The starting design was an 86-residue minibinder that laid three helices against ClpS, an ATP-dependent Clp protease adaptor from Chloroflexota.

Target sequence: MTDPALVSPDVEQEALQRSLTEHVPRFAVILHNDDVNSMEHVVDALLKSVPTLSEQDAVQVMMDAHLEGKATVTVCPRETAEFYRDRLQSFSIGASIEAV

Starting design: MSRSERIALEIAKEFKEILDELASKAPPVGEEAKKLYSEFSRERADVLLNSPTPAEENRRLEELNRKKLAAIREVLRKYREILAAQ

Structure prediction before any mutation:
Amino acid sequence: MTDPALVSPDVEQEALQRSLTEHVPRFAVILHNDDVNSMEHVVDALLKSVPTLSEQDAVQVMMDAHLEGKATVTVCPRETAEFYRDRLQSFSIGASIEAV
Amino acid sequence: MSRSERIALEIAKEFKEILDELASKAPPVGEEAKKLYSEFSRERADVLLNSPTPAEENRRLEELNRKKLAAIREVLRKYREILAAQ
Repeated sequence: MTDPALVSPDVEQEALQRSLTEHVPRFAVILHNDDVNSMEHVVDALLKSVPTLSEQDAVQVMMDAHLEGKATVTVCPRETAEFYRDRLQSFSIGASIEAV
Repeated sequence: MSRSERIALEIAKEFKEILDELASKAPPVGEEAKKLYSEFSRERADVLLNSPTPAEENRRLEELNRKKLAAIREVLRKYREILAAQ
């Protein structure tokens, strides 16, 4: 009862990508609050370190960390999360990763 | 720095100042404001973990950012009412 002519290549591509990424373990990149860095510095570090963040997301992540002690920056595969953590740490920003 | 980034930062700075002042002068009101804000942090975690596509994730983050801004503005309004009553 399936009609292959009704399934576009774009839909099949997206379904395949979802299947592959569902198998890959994911990690959260965590920003930790500190009282030393200015809000501007934290936002700048986020935007330079994690290119998938919008400017408004970066401000919100900074505020979340300020108010709650920490915030989830993004979720991504392990090697990418390690790279983002290291870049944030290079700006003197507290960062860690954890499996999700 | 873009104009939208500057505006977001200005709102964040004002919100922090008001929360700091509420923690000192009216702790129960300050705790209520922080509780409201923490619900958005949990919602962000859900968006990042459970969105089926990058496009849907972006859409949900934009909606969340609008809701957070509206909530922050309501806290600012309540704070001004408290000050006017003193």

All structures and binding changes described here were predicted computationally, and none was observed experimentally.

The binder's first helix covered target M39, V43, V59 and M63. Its second ran from target L67 and E68 across the strand bearing T72 to V75, and its third made polar contacts with target D57, Q60 and D64. Each new design added binder mutations to the best design so far and was compared with it.

The first design, S38→D with R44→F, was much less likely to bind, by the model, and could not be placed reliably. Binder R44 had formed a salt bridge with target D57 and hydrogen bonds to the backbone of T72 and V73, which phenylalanine cannot reproduce. The new aspartate may also have been repelled by target E68.

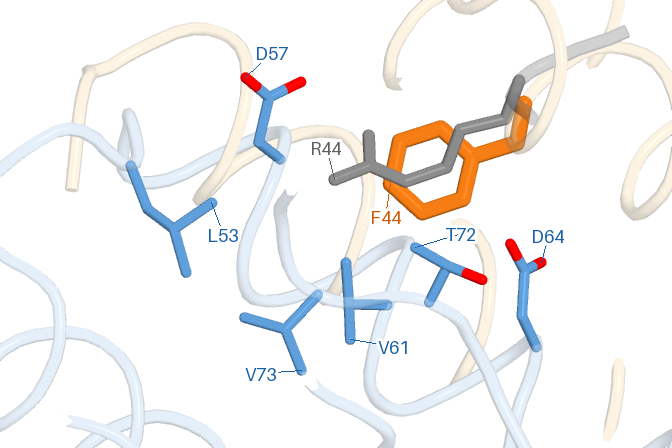
R44→F laid onto the earlier pose near target D57, T72 and V73, with the old side chain gray, the new one orange and target residues blue. Each close-up shows one of several predicted models, with close polar atoms joined by dashes; only those that persist from model to model count as bonds in the text.

Pairing E5→D with L48→P was predicted to be severely damaging, leaving no dependable binding geometry. Aspartate kept the negative charge near target E55 with less reach toward V43. Proline, replacing a leucine that touched target T72, probably disturbed the second helix.

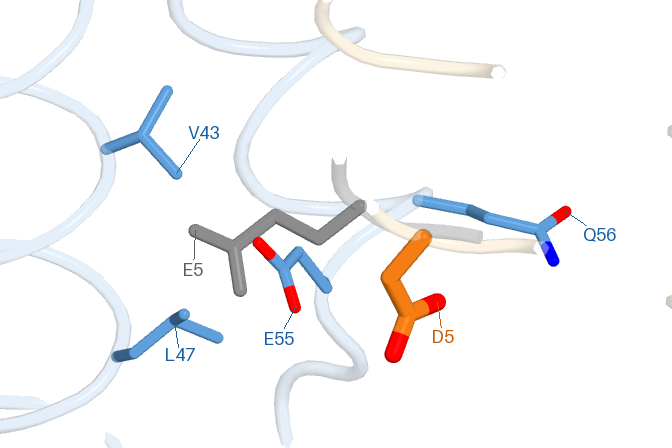
E5→D with target V43, L47 and E55.

L9→A and L61→K were predicted to diminish binding sharply, and the binder's position became uncertain. Binder L9 had rested on target M39 and V59, a greasy surface that alanine would cover poorly. Binder L61 had only grazed target D57, so its part was unclear.

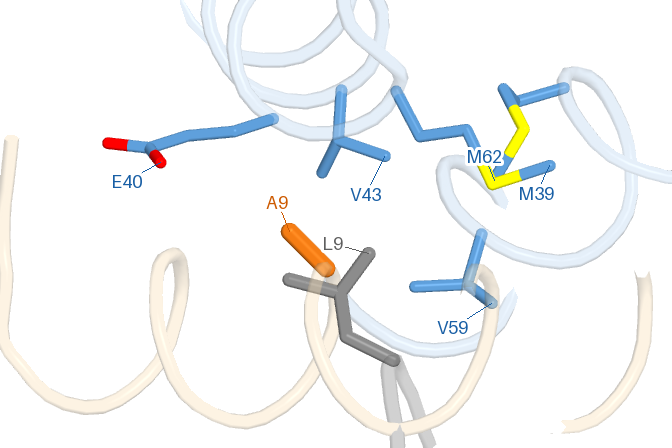
L9→A with target M39, V43 and V59.

The design with A26→S and Y37→F was more likely to bind, by the model, and both mutations were carried forward. Binder position 26 had no lasting target contact before or after. Tyrosine 37 had hydrogen-bonded to target Q60 and D64 and leaned on M63 and L67, whereas phenylalanine merely brushed L67 and E68. Meanwhile binder L9, N65 and I72 gained contacts with target E40, Q56 and M63, respectively. Losing the hydroxyl may have let the helices settle differently, though neither mutation was tested alone.

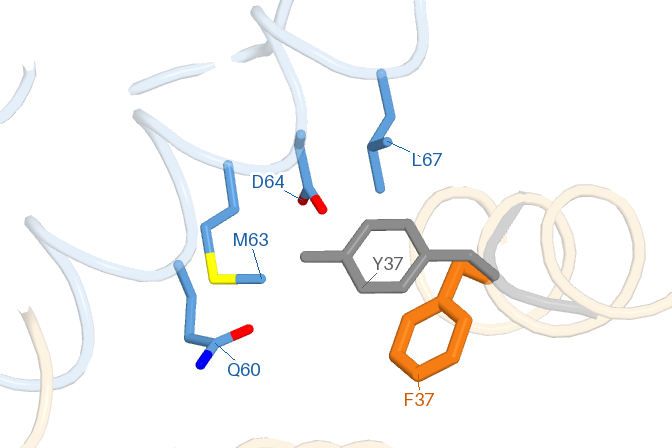
Y37→F with target Q60, M63, D64 and L67.

K16→R together with L19→V was predicted to destabilize the complex greatly. Arginine retained the lysine's contacts with target M39 and H66 and added a hydrogen bond to H66, but the shorter valine scarcely reached target L67. That lost hydrophobic cover was a plausible cost.

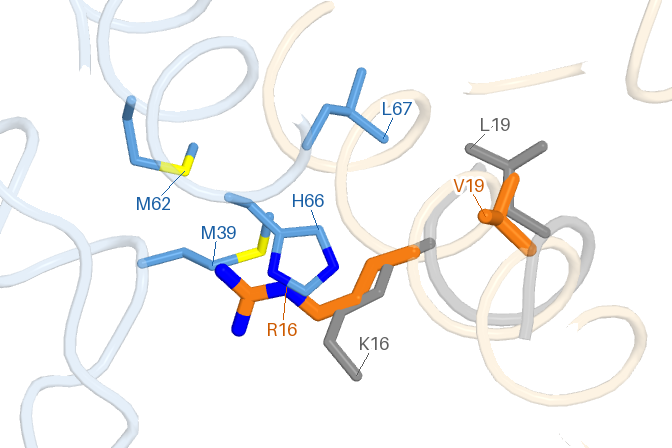
K16→R and L19→V with target M39, H66 and L67.

For E5→R with L48→G, the model predicted heavy damage and gave no trustworthy complex. Arginine should have complemented target E55, but glycine removed a side chain that now lay across target T72, T74 and V75, and may have loosened the helix too.

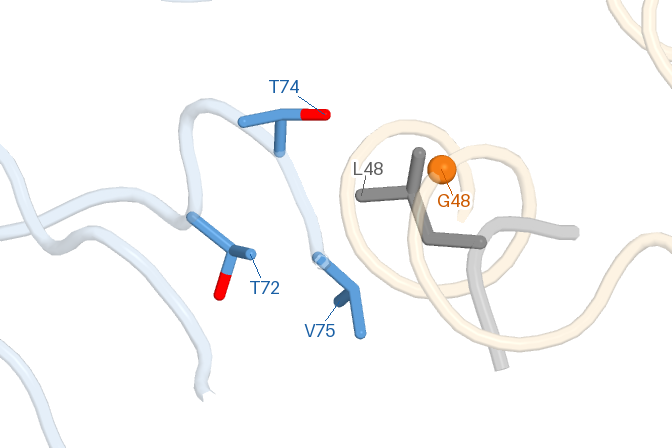
L48→G laid onto the earlier pose beside target T72, T74 and V75.

Combining S38→D with K68→Y made binding far less likely, by the model. Binder K68 had hydrogen-bonded to target Q60 and formed a salt bridge with D64, a pairing unavailable to neutral tyrosine. The binder adopted a different pose in which neither new residue held a steady contact.

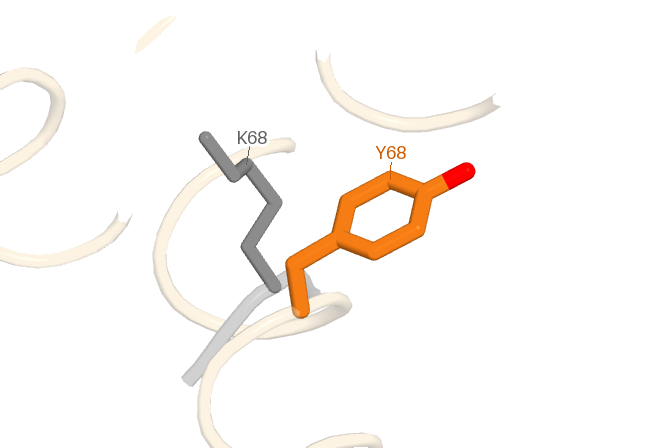
K68→Y with the old binder laid onto the new pose, where no target residue is close enough to be drawn.

S4→E with R44→F was predicted to be highly damaging, and no reliable pose emerged. An acid replaced the serine that had hydrogen-bonded to target E55, inviting repulsion, while phenylalanine again removed the arginine's links to target D57 and the strand backbone.

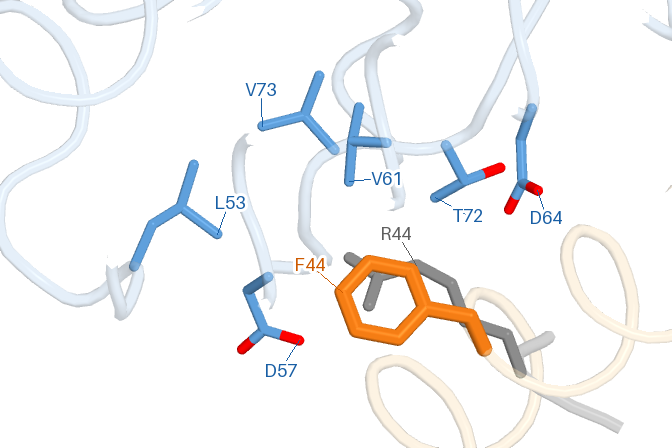
R44→F laid onto the earlier pose near target D57, T72 and V73.

Next came K16→N and R44→V, which were predicted to diminish binding steeply and left the docking unresolved. Asparagine was probably too short to span target M39 and H66 as lysine had. Valine, like phenylalanine, had no side-chain donor for the target backbone at T72 and V73.

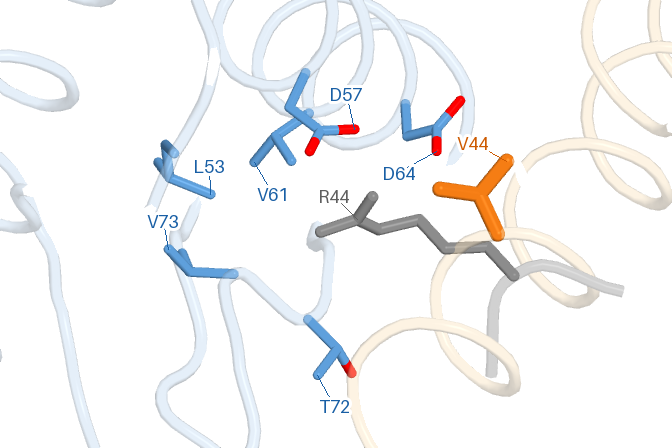
R44→V laid onto the earlier pose near target D57, T72 and V73.

With L9→A and L49→F, the complex was predicted to be strongly destabilized, and its arrangement was uncertain. Alanine gave up a side chain that had been touching target M39, E40 and V43. Binder L49 had nestled against target V75 and V100, where a rigid ring may have fitted poorly.

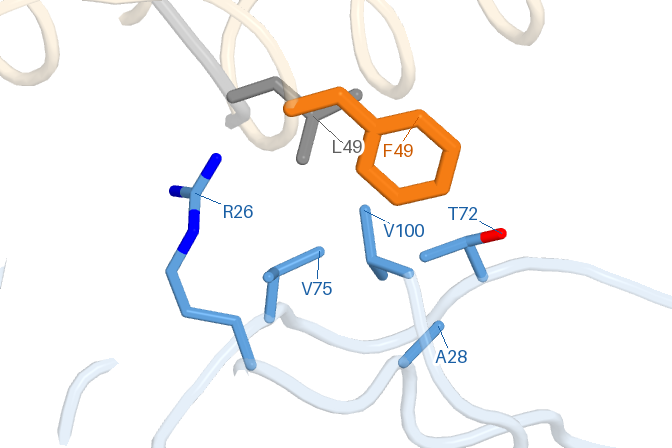
L49→F with target R26, V75 and V100.

The design carrying S38→D and L49→M was much less likely to bind, by the model. Aspartate sat close to the like charge of target E68. Methionine kept the backbone hydrogen bond to target R26 and the contact with V100, but lost V75. Binder S4 also released target E55, and binder K16 shifted from target M39 to L67.

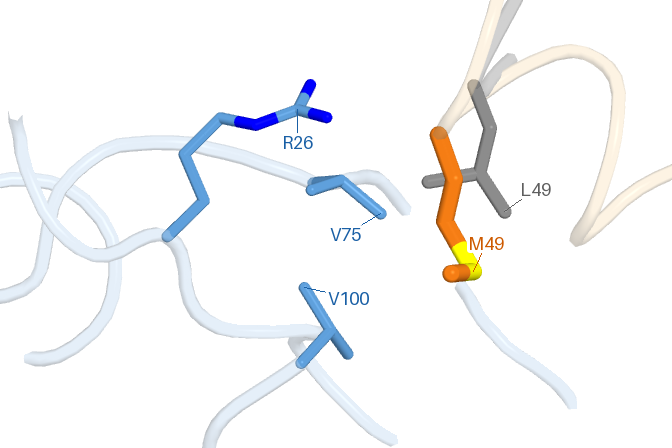
L49→M with target R26, V75 and V100.

K13→Y plus N65→L was predicted to cause a large drop in binding. Tyrosine exchanged a salt bridge with target E40 for contact with M39, and leucine lay against target Q56 and Q60 without the asparagine's hydrogen bond to D57. Binder S4 and R44 also lost their links to target E55 and D57, respectively. Nonpolar contact seemed a poor substitute beside these acids.

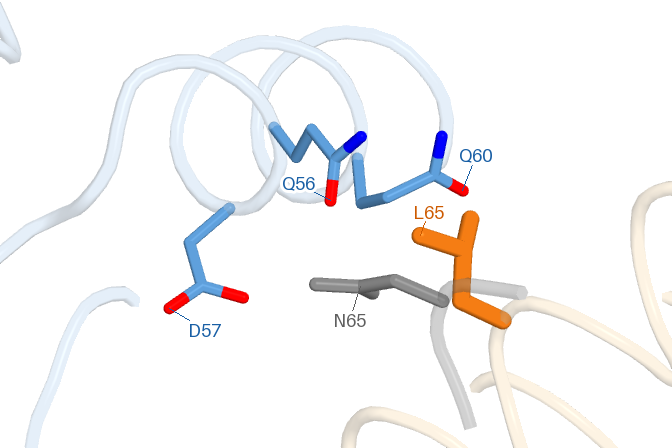
N65→L with target Q56, D57 and Q60.

Introducing E5→K and L61→F was predicted to destabilize the complex substantially. Lysine stayed against target V43 and E55 and gained a salt bridge with target D44, while phenylalanine had no steady partner. Binder F15, R44 and L48 lost their respective contacts with target M63, D57 and T72, which may have outweighed the new charge pair.

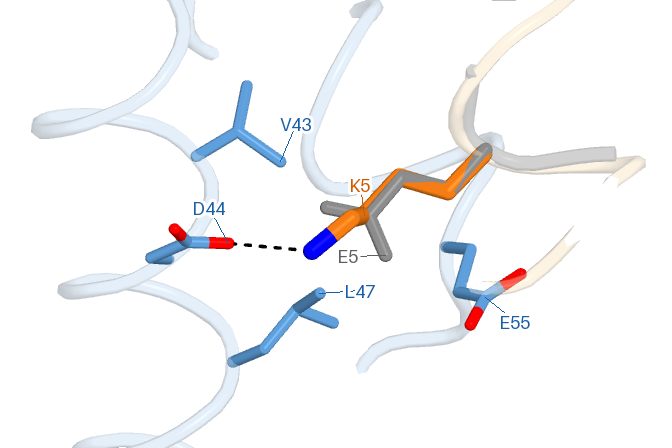
E5→K with target V43, D44 and E55.

E5→L and A45→L were predicted to boost binding, and both were kept. Leucine 5 preserved the contacts with target V43 and E55 without placing one acid beside another. Leucine 45 lightly touched target T72 and V75, where alanine had made no lasting contact. Relief of repulsion or extra hydrophobic cover could each have contributed.

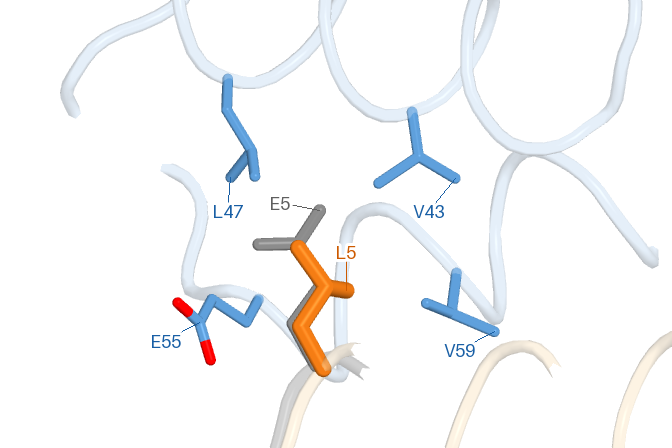
E5→L with target V43, L47, E55 and V59.

F37→M with N58→R was predicted to be advantageous, and this became the best design so far. Methionine rested on target L67, as phenylalanine by then did. Unlike the asparagine, binder R58 reached the target, forming a salt bridge with D57 and a hydrogen bond to the T52 backbone. Binder S38 gained a hydrogen bond to target E68, while binder R44 gave up target D57 and binder L48 lost target T74. The new arginine appeared to take over the charge pairing, though its contribution was not isolated.

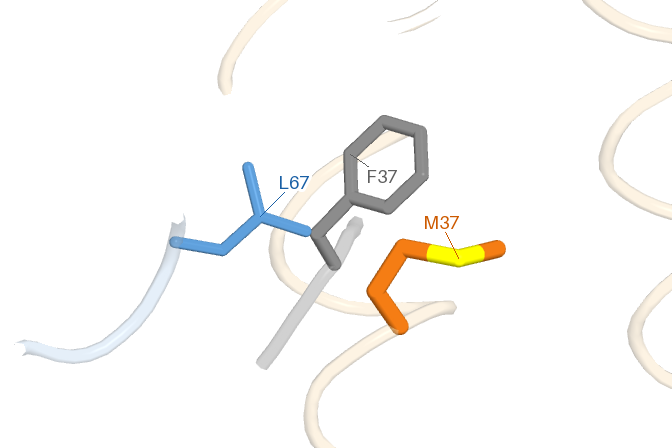
F37→M with target L67.

R44→L and L48→T made binding far less likely, by the model, with no credible placement. Binder R44 had still been bonded to the target backbone at T72 and V73, which suggested that its role went beyond the earlier salt bridge. Threonine also offered target V75 less hydrophobic surface than leucine had.

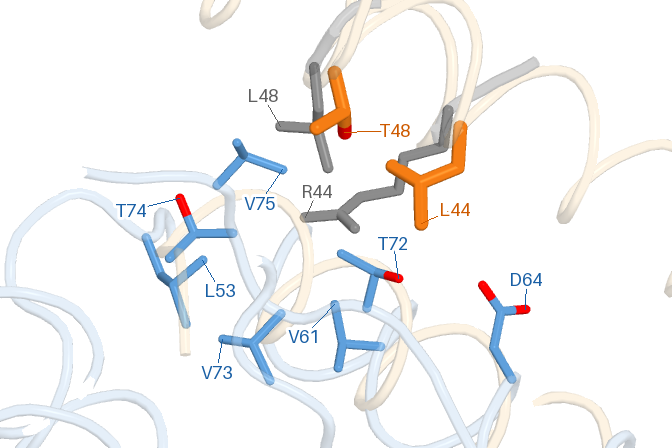
R44→L and L48→T laid onto the earlier pose beside target T72, V73 and V75.

The best design overall carried E5→L, A26→S, Y37→M (by way of phenylalanine), A45→L and N58→R. It was predicted to be far more likely to bind than the start, and its interface was modelled with confidence.

Final design: MSRSLRIALEIAKEFKEILDELASKSPPVGEEAKKLMSEFSRERLDVLLNSPTPAEERRRLEELNRKKLAAIREVLRKYREILAAQ

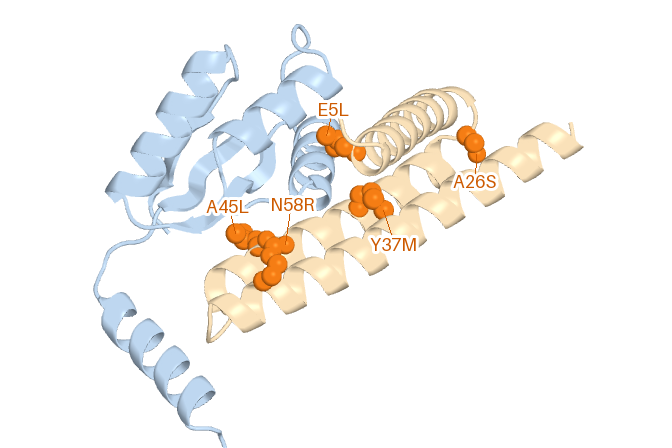
The whole final complex, with the target pale blue, the binder pale orange and the side chains that differ from the start as orange spheres.

The predictions favored hydrophobic cover on three parts of this target. Binder L5 and L9 covered the patch around target M39, V43 and V59. Binder F15, L19, M37 and I72 covered target M63 and L67, and binder L45, L48 and L49 lined target T72, V75 and V100.

Around these patches, the predictions favored donors and positive charges. Every design that replaced binder R44, with its bonds to the target strand's backbone, lost a dependable pose. Binder K13, R58 and K68 paired with target E40, D57 and D64, respectively. Binder N65 also bonded to target D57, the long K16 spanned target M39 and H66, and binder serines served target E55 and E68.

The predictions argued against acids facing target E55 or E68, smaller side chains at binder positions 9, 19 and 48, and replacing binder L49 or the polar partners of the target's acids. Because mutations always came in pairs, these preferences remained inferences, and an added hydrogen bond or salt bridge did not by itself ensure better predicted binding.